User: The target is an anti-sigma factor antagonist from Chloroflexota.

Target sequence: MAAANIVVNVRQISTKVGIIDIQGEVSASAEKALMDAYAQIGIASTRVIILNFTQMGYMNSSGIGLLVTLLIRVNRQKQHLQAYGLSEHYQQIFKLTRLSDVIHLYATEQDALQVAHTL

Starting nanobody, numbered sequentially: EVQLVESGGGTVQPGGSLRLSCEVSGTDFSDDILGWDRQAPGKQRELVATIIVGGLAFYADSVKGRFAISRDKDKNTVYLEMNNLKPEDTAVYYCDVLEVGGSGPGGSYSWGQGTQVTVSS

The two are predicted to dock like this:
Amino acid sequence: MAAANIVVNVRQISTKVGIIDIQGEVSASAEKALMDAYAQIGIASTRVIILNFTQMGYMNSSGIGLLVTLLIRVNRQKQHLQAYGLSEHYQQIFKLTRLSDVIHLYATEQDALQVAHTL
Amino acid sequence: EVQLVESGGGTVQPGGSLRLSCEVSGTDFSDDILGWDRQAPGKQRELVATIIVGGLAFYADSVKGRFAISRDKDKNTVYLEMNNLKPEDTAVYYCDVLEVGGSGPGGSYSWGQGTQVTVSS
């Protein structure tokens, strides 16, 4: 097994809101790190998961597939998925794939949290 | 109301093939995120294949090269072609849709009641 070029940190903001901080590369090799982080946050009371991409350097098509997998799991649990910190390049990819319609993008952590508390 | 009806399941020998179909109604199918999940006894539900706008498809590692997802927008139908089936593919297969362009944060997610696939010698 190749080592993943990703570092993931979980921050539980409240019983209902958690943040996954993503550093490095989001590709197929990131699957274990990301899904372990989701399992850590995805307790029964969690309603909103926020992905922090501010330190993500790279995402490829397999990484997009990994995010779609996470999105389906989140929606199956009746949770919400938000994100912030994407570069303009990746924001355009999310728009073209319609992912931004179902993973809502925010400018800052504060903006994402403000919406998350209303959910 | 979104309704999903799966069909095409059955019993097949290892190495065999099946084609699952899912008719989707009650939504504008065109840009939705569509997929197939499966759940084997005693296992967690697993996303097997998904297709998004532009025809981009993604697969679980366990089925890559053997399964293919596609859709027919004219028939509001999504398909899963399953080839070279193995006993570990035995599961109930669920079709799902995540509607894009809805109101509010996130999407509207729906799934069907499933169709059984059994691979046994």

Reply: All structures and binding outcomes here come from computational prediction rather than measurement.

User: What do the binder substitutions I33Y, I52Y and G101Q do to affinity?

Reply: They sharply reduce predicted affinity, leaving no reliable complex. In the template, the best design so far, CDR2's I52 rests against target V68 and T97, while CDR1's I33 and CDR3's G101 only graze the target. Larger side chains may crowd the interface, but their effects cannot be separated.

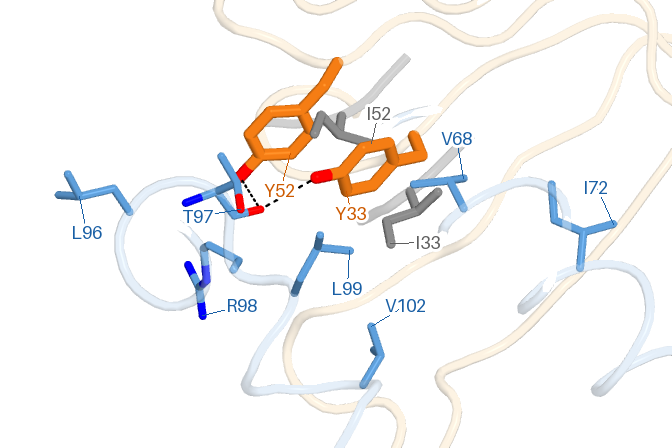
I33Y and I52Y near target V68, I72 and T97, with old side chains gray, new ones orange and target residues blue. Each close-up shows one of several predicted models, with close polar atoms joined by dashes; the text goes by what most predictions agree on, which may be fewer bonds.

User: Does D96Q compromise recognition of the target?

Reply: Yes, predicted recognition suffers. CDR3's D96 has no steady contact, Q96 merely brushes target I72 and R76, and binder L98 loses contact with I72. Removing a negative charge near that arginine may be the cost.

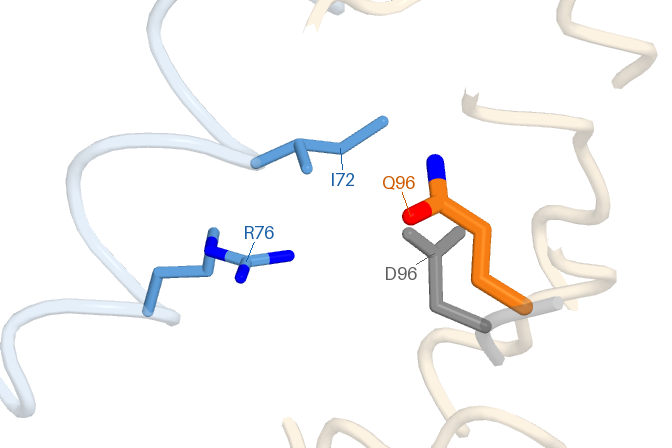
D96Q beside target I72 and R76.

User: Do I33L and V100L weaken binding?

Reply: Yes, greatly in the prediction, which finds no dependable pose. I33 skims the target's hydrophobic patch around L71, and CDR3's V100 sits against target R98, D101 and V102. Both substitutions stay hydrophobic, so shape may matter at either site.

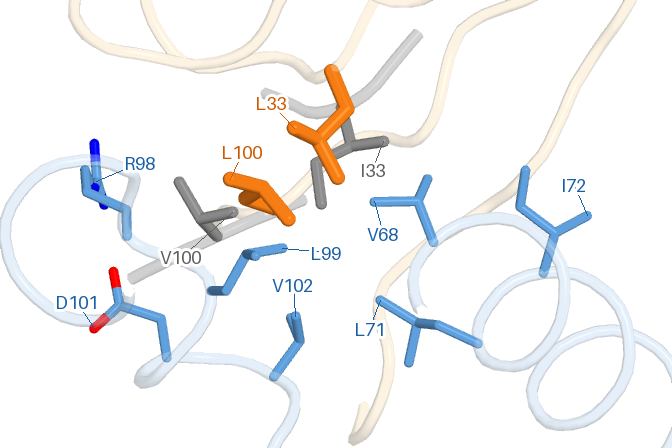
V100L and I33L with target L71, R98, D101 and V102.

User: With L98A, G104K and Y109W, is binding tightened or loosened?

Reply: Much loosened, by the look of the prediction, with no convincing complex. In CDR3, L98 nestles against target L71, I72, N75 and V102, Y109 meets I72, N75 and R76, and G104 has no steady partner. Alanine could leave a gap and tryptophan could crowd, though neither is isolated.

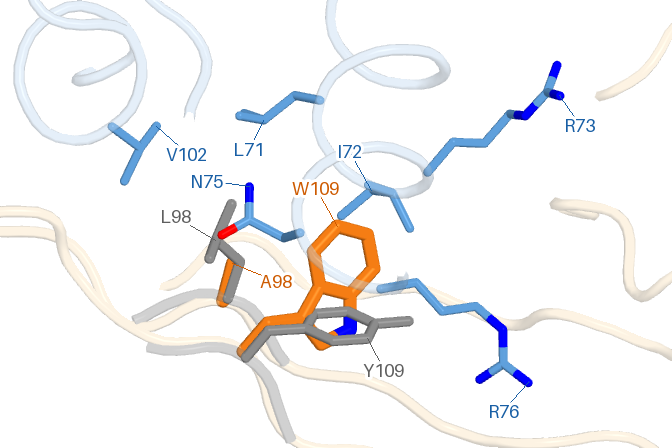
Y109W and L98A, laid onto the template's pose, near target L71, I72, N75 and R76.

User: Explain what G106T does to binding.

Reply: It impairs predicted binding. CDR3's G106 grazes target D101, V102 and H104. Threonine instead hydrogen-bonds to target H80, and binder P105 gains a backbone hydrogen bond to H104. These gains do not explain the decline.

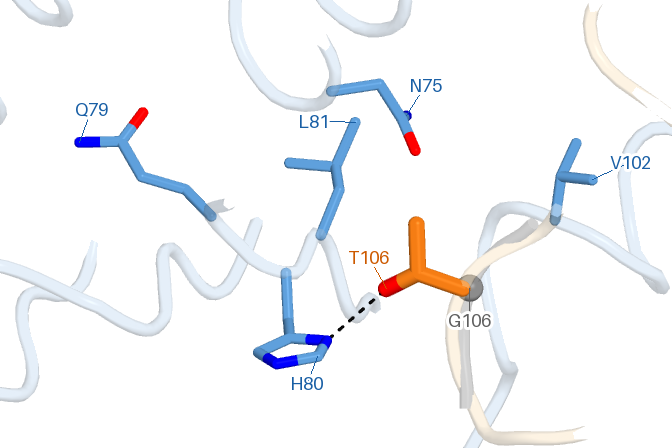
G106T near target Q79, H80 and L81.

User: What does V53R do to affinity?

Reply: It raises predicted affinity, and this candidate becomes the template. In CDR2, arginine keeps valine's contacts with target T97 and R98 and adds a hydrogen bond to the backbone of target L96. Its length probably lets it supply both packing and a polar tip.

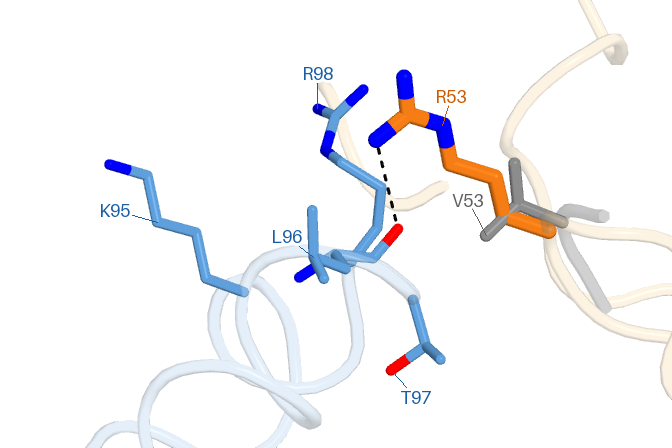
V53R with target K95, L96, T97 and R98.

User: Do P105V, G106H and Y109W compromise recognition?

Reply: Yes, severely, with no reliable complex predicted. In the template, P105 touches target H80 and L119, G106 makes only glancing contacts, and Y109 now also hydrogen-bonds to target R76. Y109W has appeared in two large losses, but never alone.

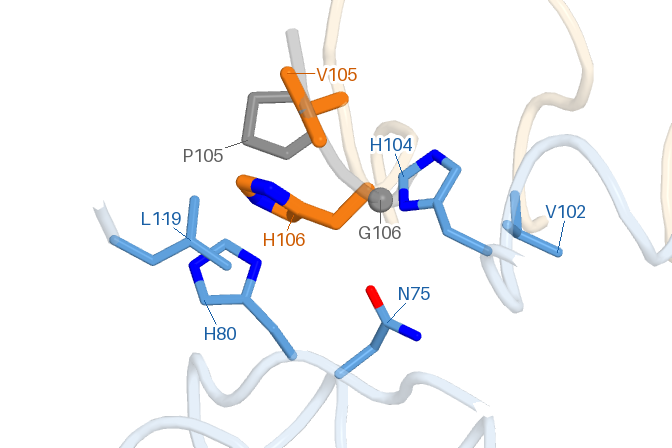
P105V and G106H near target H80, H104 and L119.

User: Do I33L, G106R and Y109G weaken binding?

Reply: Yes, predicted binding is far weaker, and the pose is uncertain. Glycine cannot supply Y109's contacts with target I72, N75 and R76, a plausible cost. The substitutions at lightly engaged I33 and G106 could also contribute.

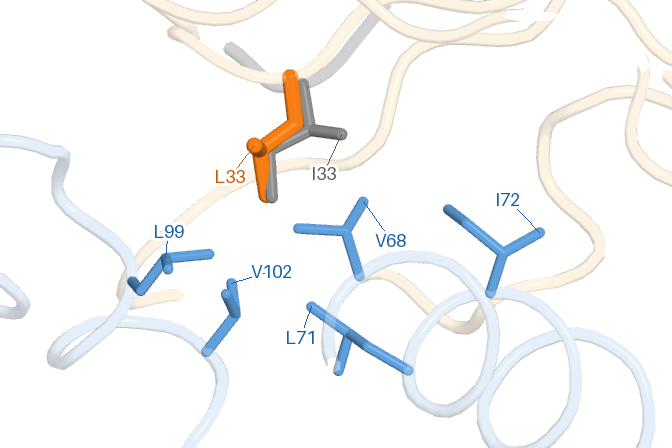
I33L, laid onto the template's pose, near target V68, L71, I72 and L99.

User: With G107S, is binding tightened or loosened?

Reply: Seemingly neither, in the prediction. Serine brushes target N75 and V102 just as CDR3's glycine does, and binder P105 loses target L119 at no evident cost. The template stays.

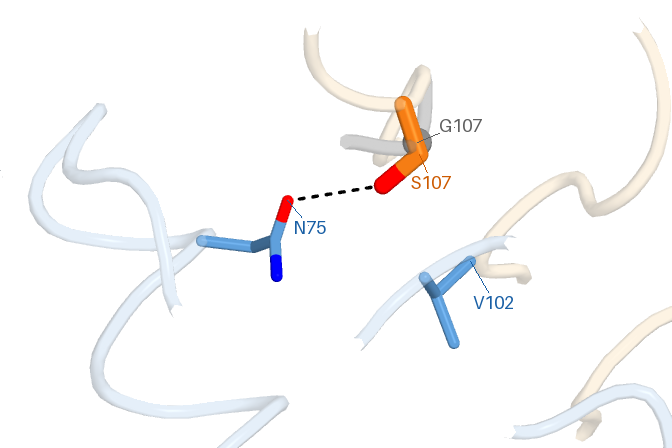
G107S beside target N75 and V102.

User: Explain what D96E, E99Q and G107S do to binding.

Reply: They enhance predicted binding, and all three enter the template. D96 by now grazes target I72 and R76, whereas the longer E96 forms a salt bridge with R76. Q99 brushes target V102 as E99 does, S107 loses its faint contacts, and binder P105 leaves target L119. The salt bridge is the likeliest explanation, though D96E is not tested alone.

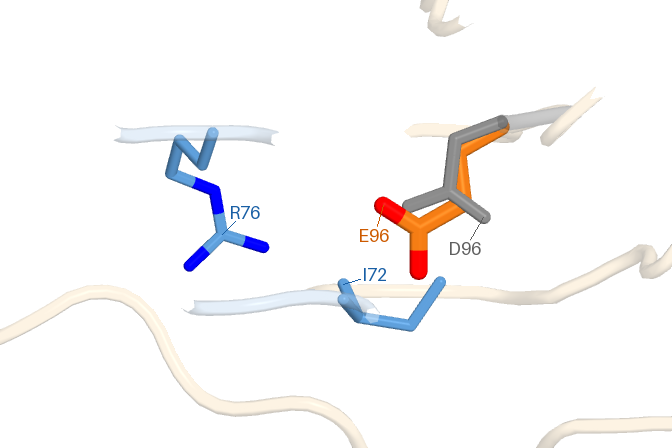
D96E with target I72 and R76.

User: What does L98F do to affinity?

Reply: It greatly reduces predicted affinity, leaving no dependable pose. The template's L98 fits against target L71, N75 and V102. Phenylalanine is hydrophobic too, so the site probably needs leucine's particular size and shape.

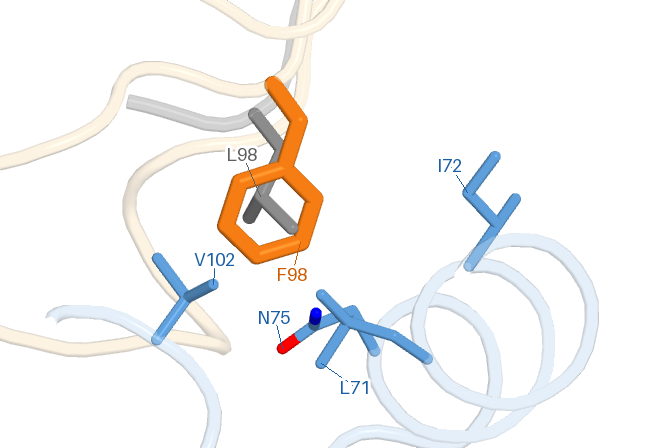
L98F among target L71, I72, N75 and V102.

User: Does V100Q compromise recognition?

Reply: Yes, predicted recognition is badly compromised. V100 lies against target R98 and D101. Glutamine keeps D101 and hydrogen-bonds to it, but loses R98. A compact nonpolar side chain seems more valuable here than that bond.

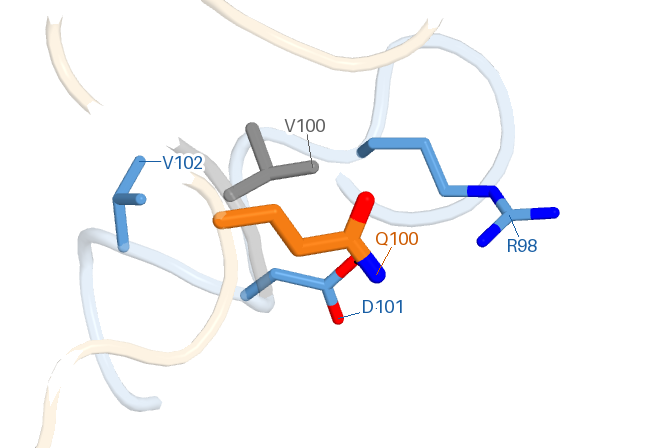
V100Q with target R98, D101 and V102.

User: Do D28N, A57T and P105G weaken binding?

Reply: No, predicted binding looks about the same, and the template stays. Positions 28 in CDR1 and 57 in CDR2 have no steady contacts before or after. Glycine gives up P105's contact with target H80, which therefore seems dispensable.

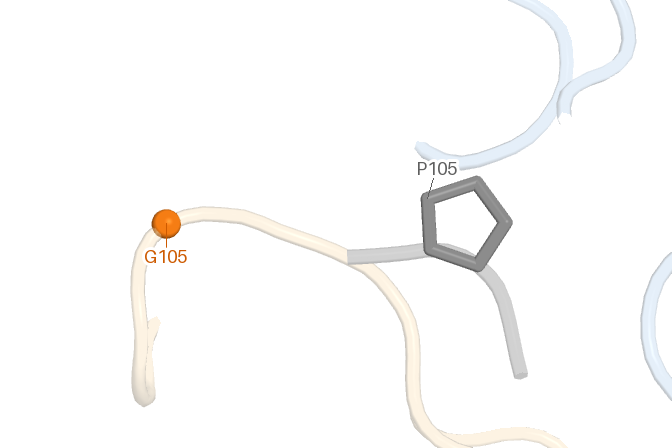
P105G, with the old binder laid onto the new pose and no target residue close enough to draw.

User: With R53G and G106R, is binding tightened or loosened?

Reply: Loosened, the prediction suggests. R53 leans on target T97 and R98, while glycine only grazes T97. G106 skims target N75 and K78, whereas R106 contacts H80, which binder P105 loses. Binder G101 gains a backbone hydrogen bond to target D101. The lost packing at 53 may outweigh these gains, but G106R could share the blame.

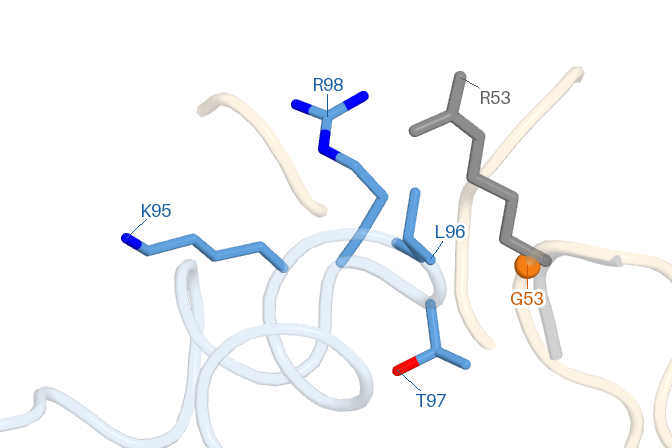
R53G beside target L96, T97 and R98.

User: Explain what T50S, L98K and G106L do to binding.

Reply: They severely impair predicted binding, and no convincing complex emerges. Serine trims CDR2's T50, which touches target V68, and leucine enlarges the lightly engaged G106. Lysine would bring charge against target L71 and V102, a plausible but unisolated cause.

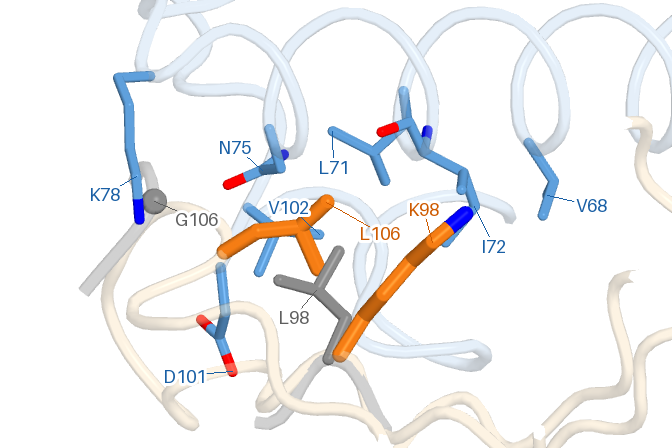
L98K and G106L, laid onto the template's pose, near target L71, N75, K78 and V102.

User: What do E96V, L98Y and Y109Q do to affinity?

Reply: They sharply reduce predicted affinity. V96 loses the salt bridge with target R76. Y98 retains leucine's partners, though perhaps with a poorer fit. Q109 hydrogen-bonds to target N75 and R76 but lacks tyrosine's packing against I72 and R76. Framework residues R45 and L47 also lose target R76 and T69, respectively. Several losses probably add up.

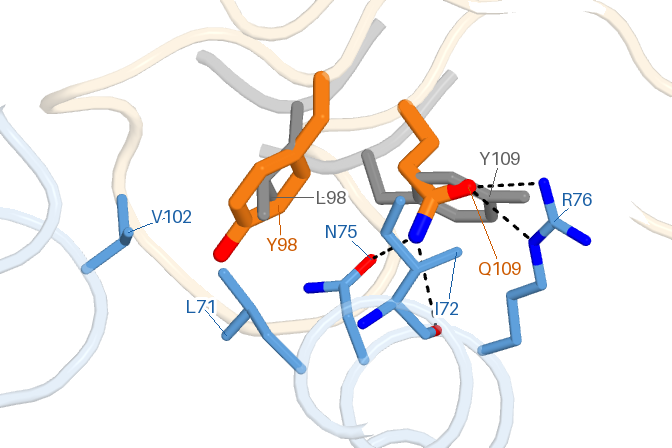
Y109Q and L98Y with target L71, I72, N75 and R76.

User: Do L56T, L98V and V100N compromise recognition?

Reply: Yes, heavily, with no reliable pose predicted. CDR2's L56 only skims target T97, so suspicion falls more on shortening L98, which meets target L71, N75 and V102, and making V100 polar beside target R98 and D101.

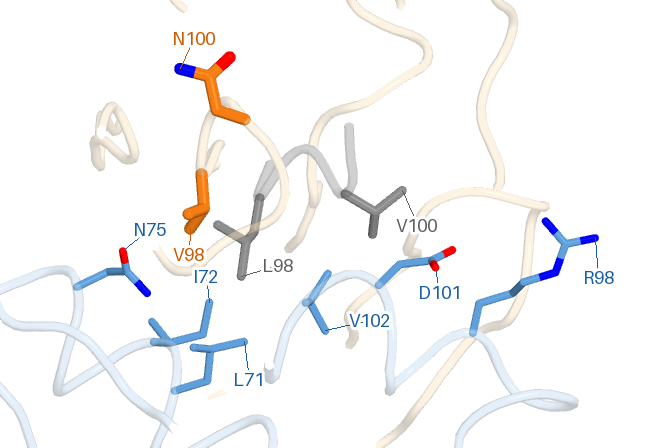
L98V and V100N near target L71, R98, D101 and V102.

User: Do L34F and G55D weaken binding?

Reply: No, they strengthen predicted binding, and both join the template. Neither position, 34 in CDR1 or 55 in CDR2, steadily touches the target before or after. Binder R45 stops pressing against target R76, though the two positive charges remain close. The contacts do not clearly explain the gain.

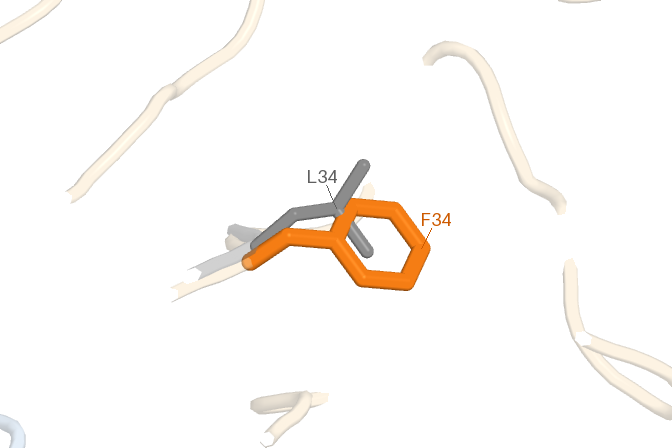
L34F, with no target residue close enough to draw.

User: Which design is best overall?

Reply: That last candidate, carrying L34F, V53R, G55D, D96E, E99Q and G107S. It is predicted to bind far better than the start, with a confidently modelled interface.

Final sequence: EVQLVESGGGTVQPGGSLRLSCEVSGTDFSDDIFGWDRQAPGKQRELVATIIRGDLAFYADSVKGRFAISRDKDKNTVYLEMNNLKPEDTAVYYCEVLQVGGSGPGSSYSWGQGTQVTVSS

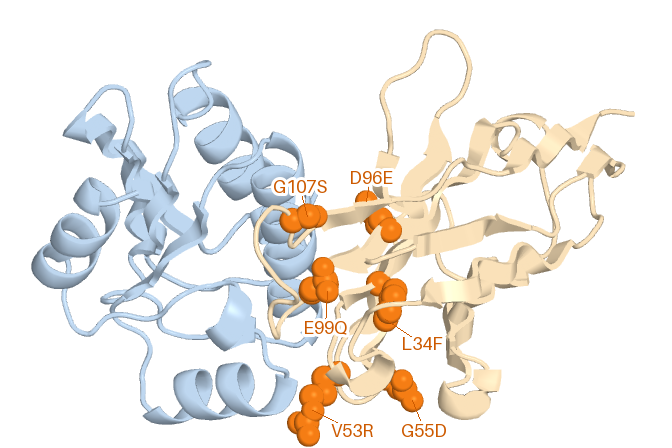
The final complex, with the target pale blue, the binder pale orange and side chains that differ from the start as orange spheres.

User: What does this target want from a binder?

Reply: The predictions favor closely fitted nonpolar side chains on its helical face: binder L98 against target L71, N75 and V102, and V100 against target R98 and V102. Binder L47, T50, I52 and F58 cover the stretch from target I64 to I72, though none is varied alone.

Around that core, they favor acidic partners for the target's arginines. Binder E96 and D37 form salt bridges with R76, which Y109 also contacts and hydrogen-bonds, and binder D31 pairs with target R98. Position 53 suits arginine, which lies along target T97 and R98 and can reach the L96 backbone.

They disfavor changing binder L98 or V100, or removing the charge at 96. Every candidate replacing I33, G106 or Y109 also fares worse, though only G106T is isolated. An added hydrogen bond is not enough in itself, and fit seems to count for more.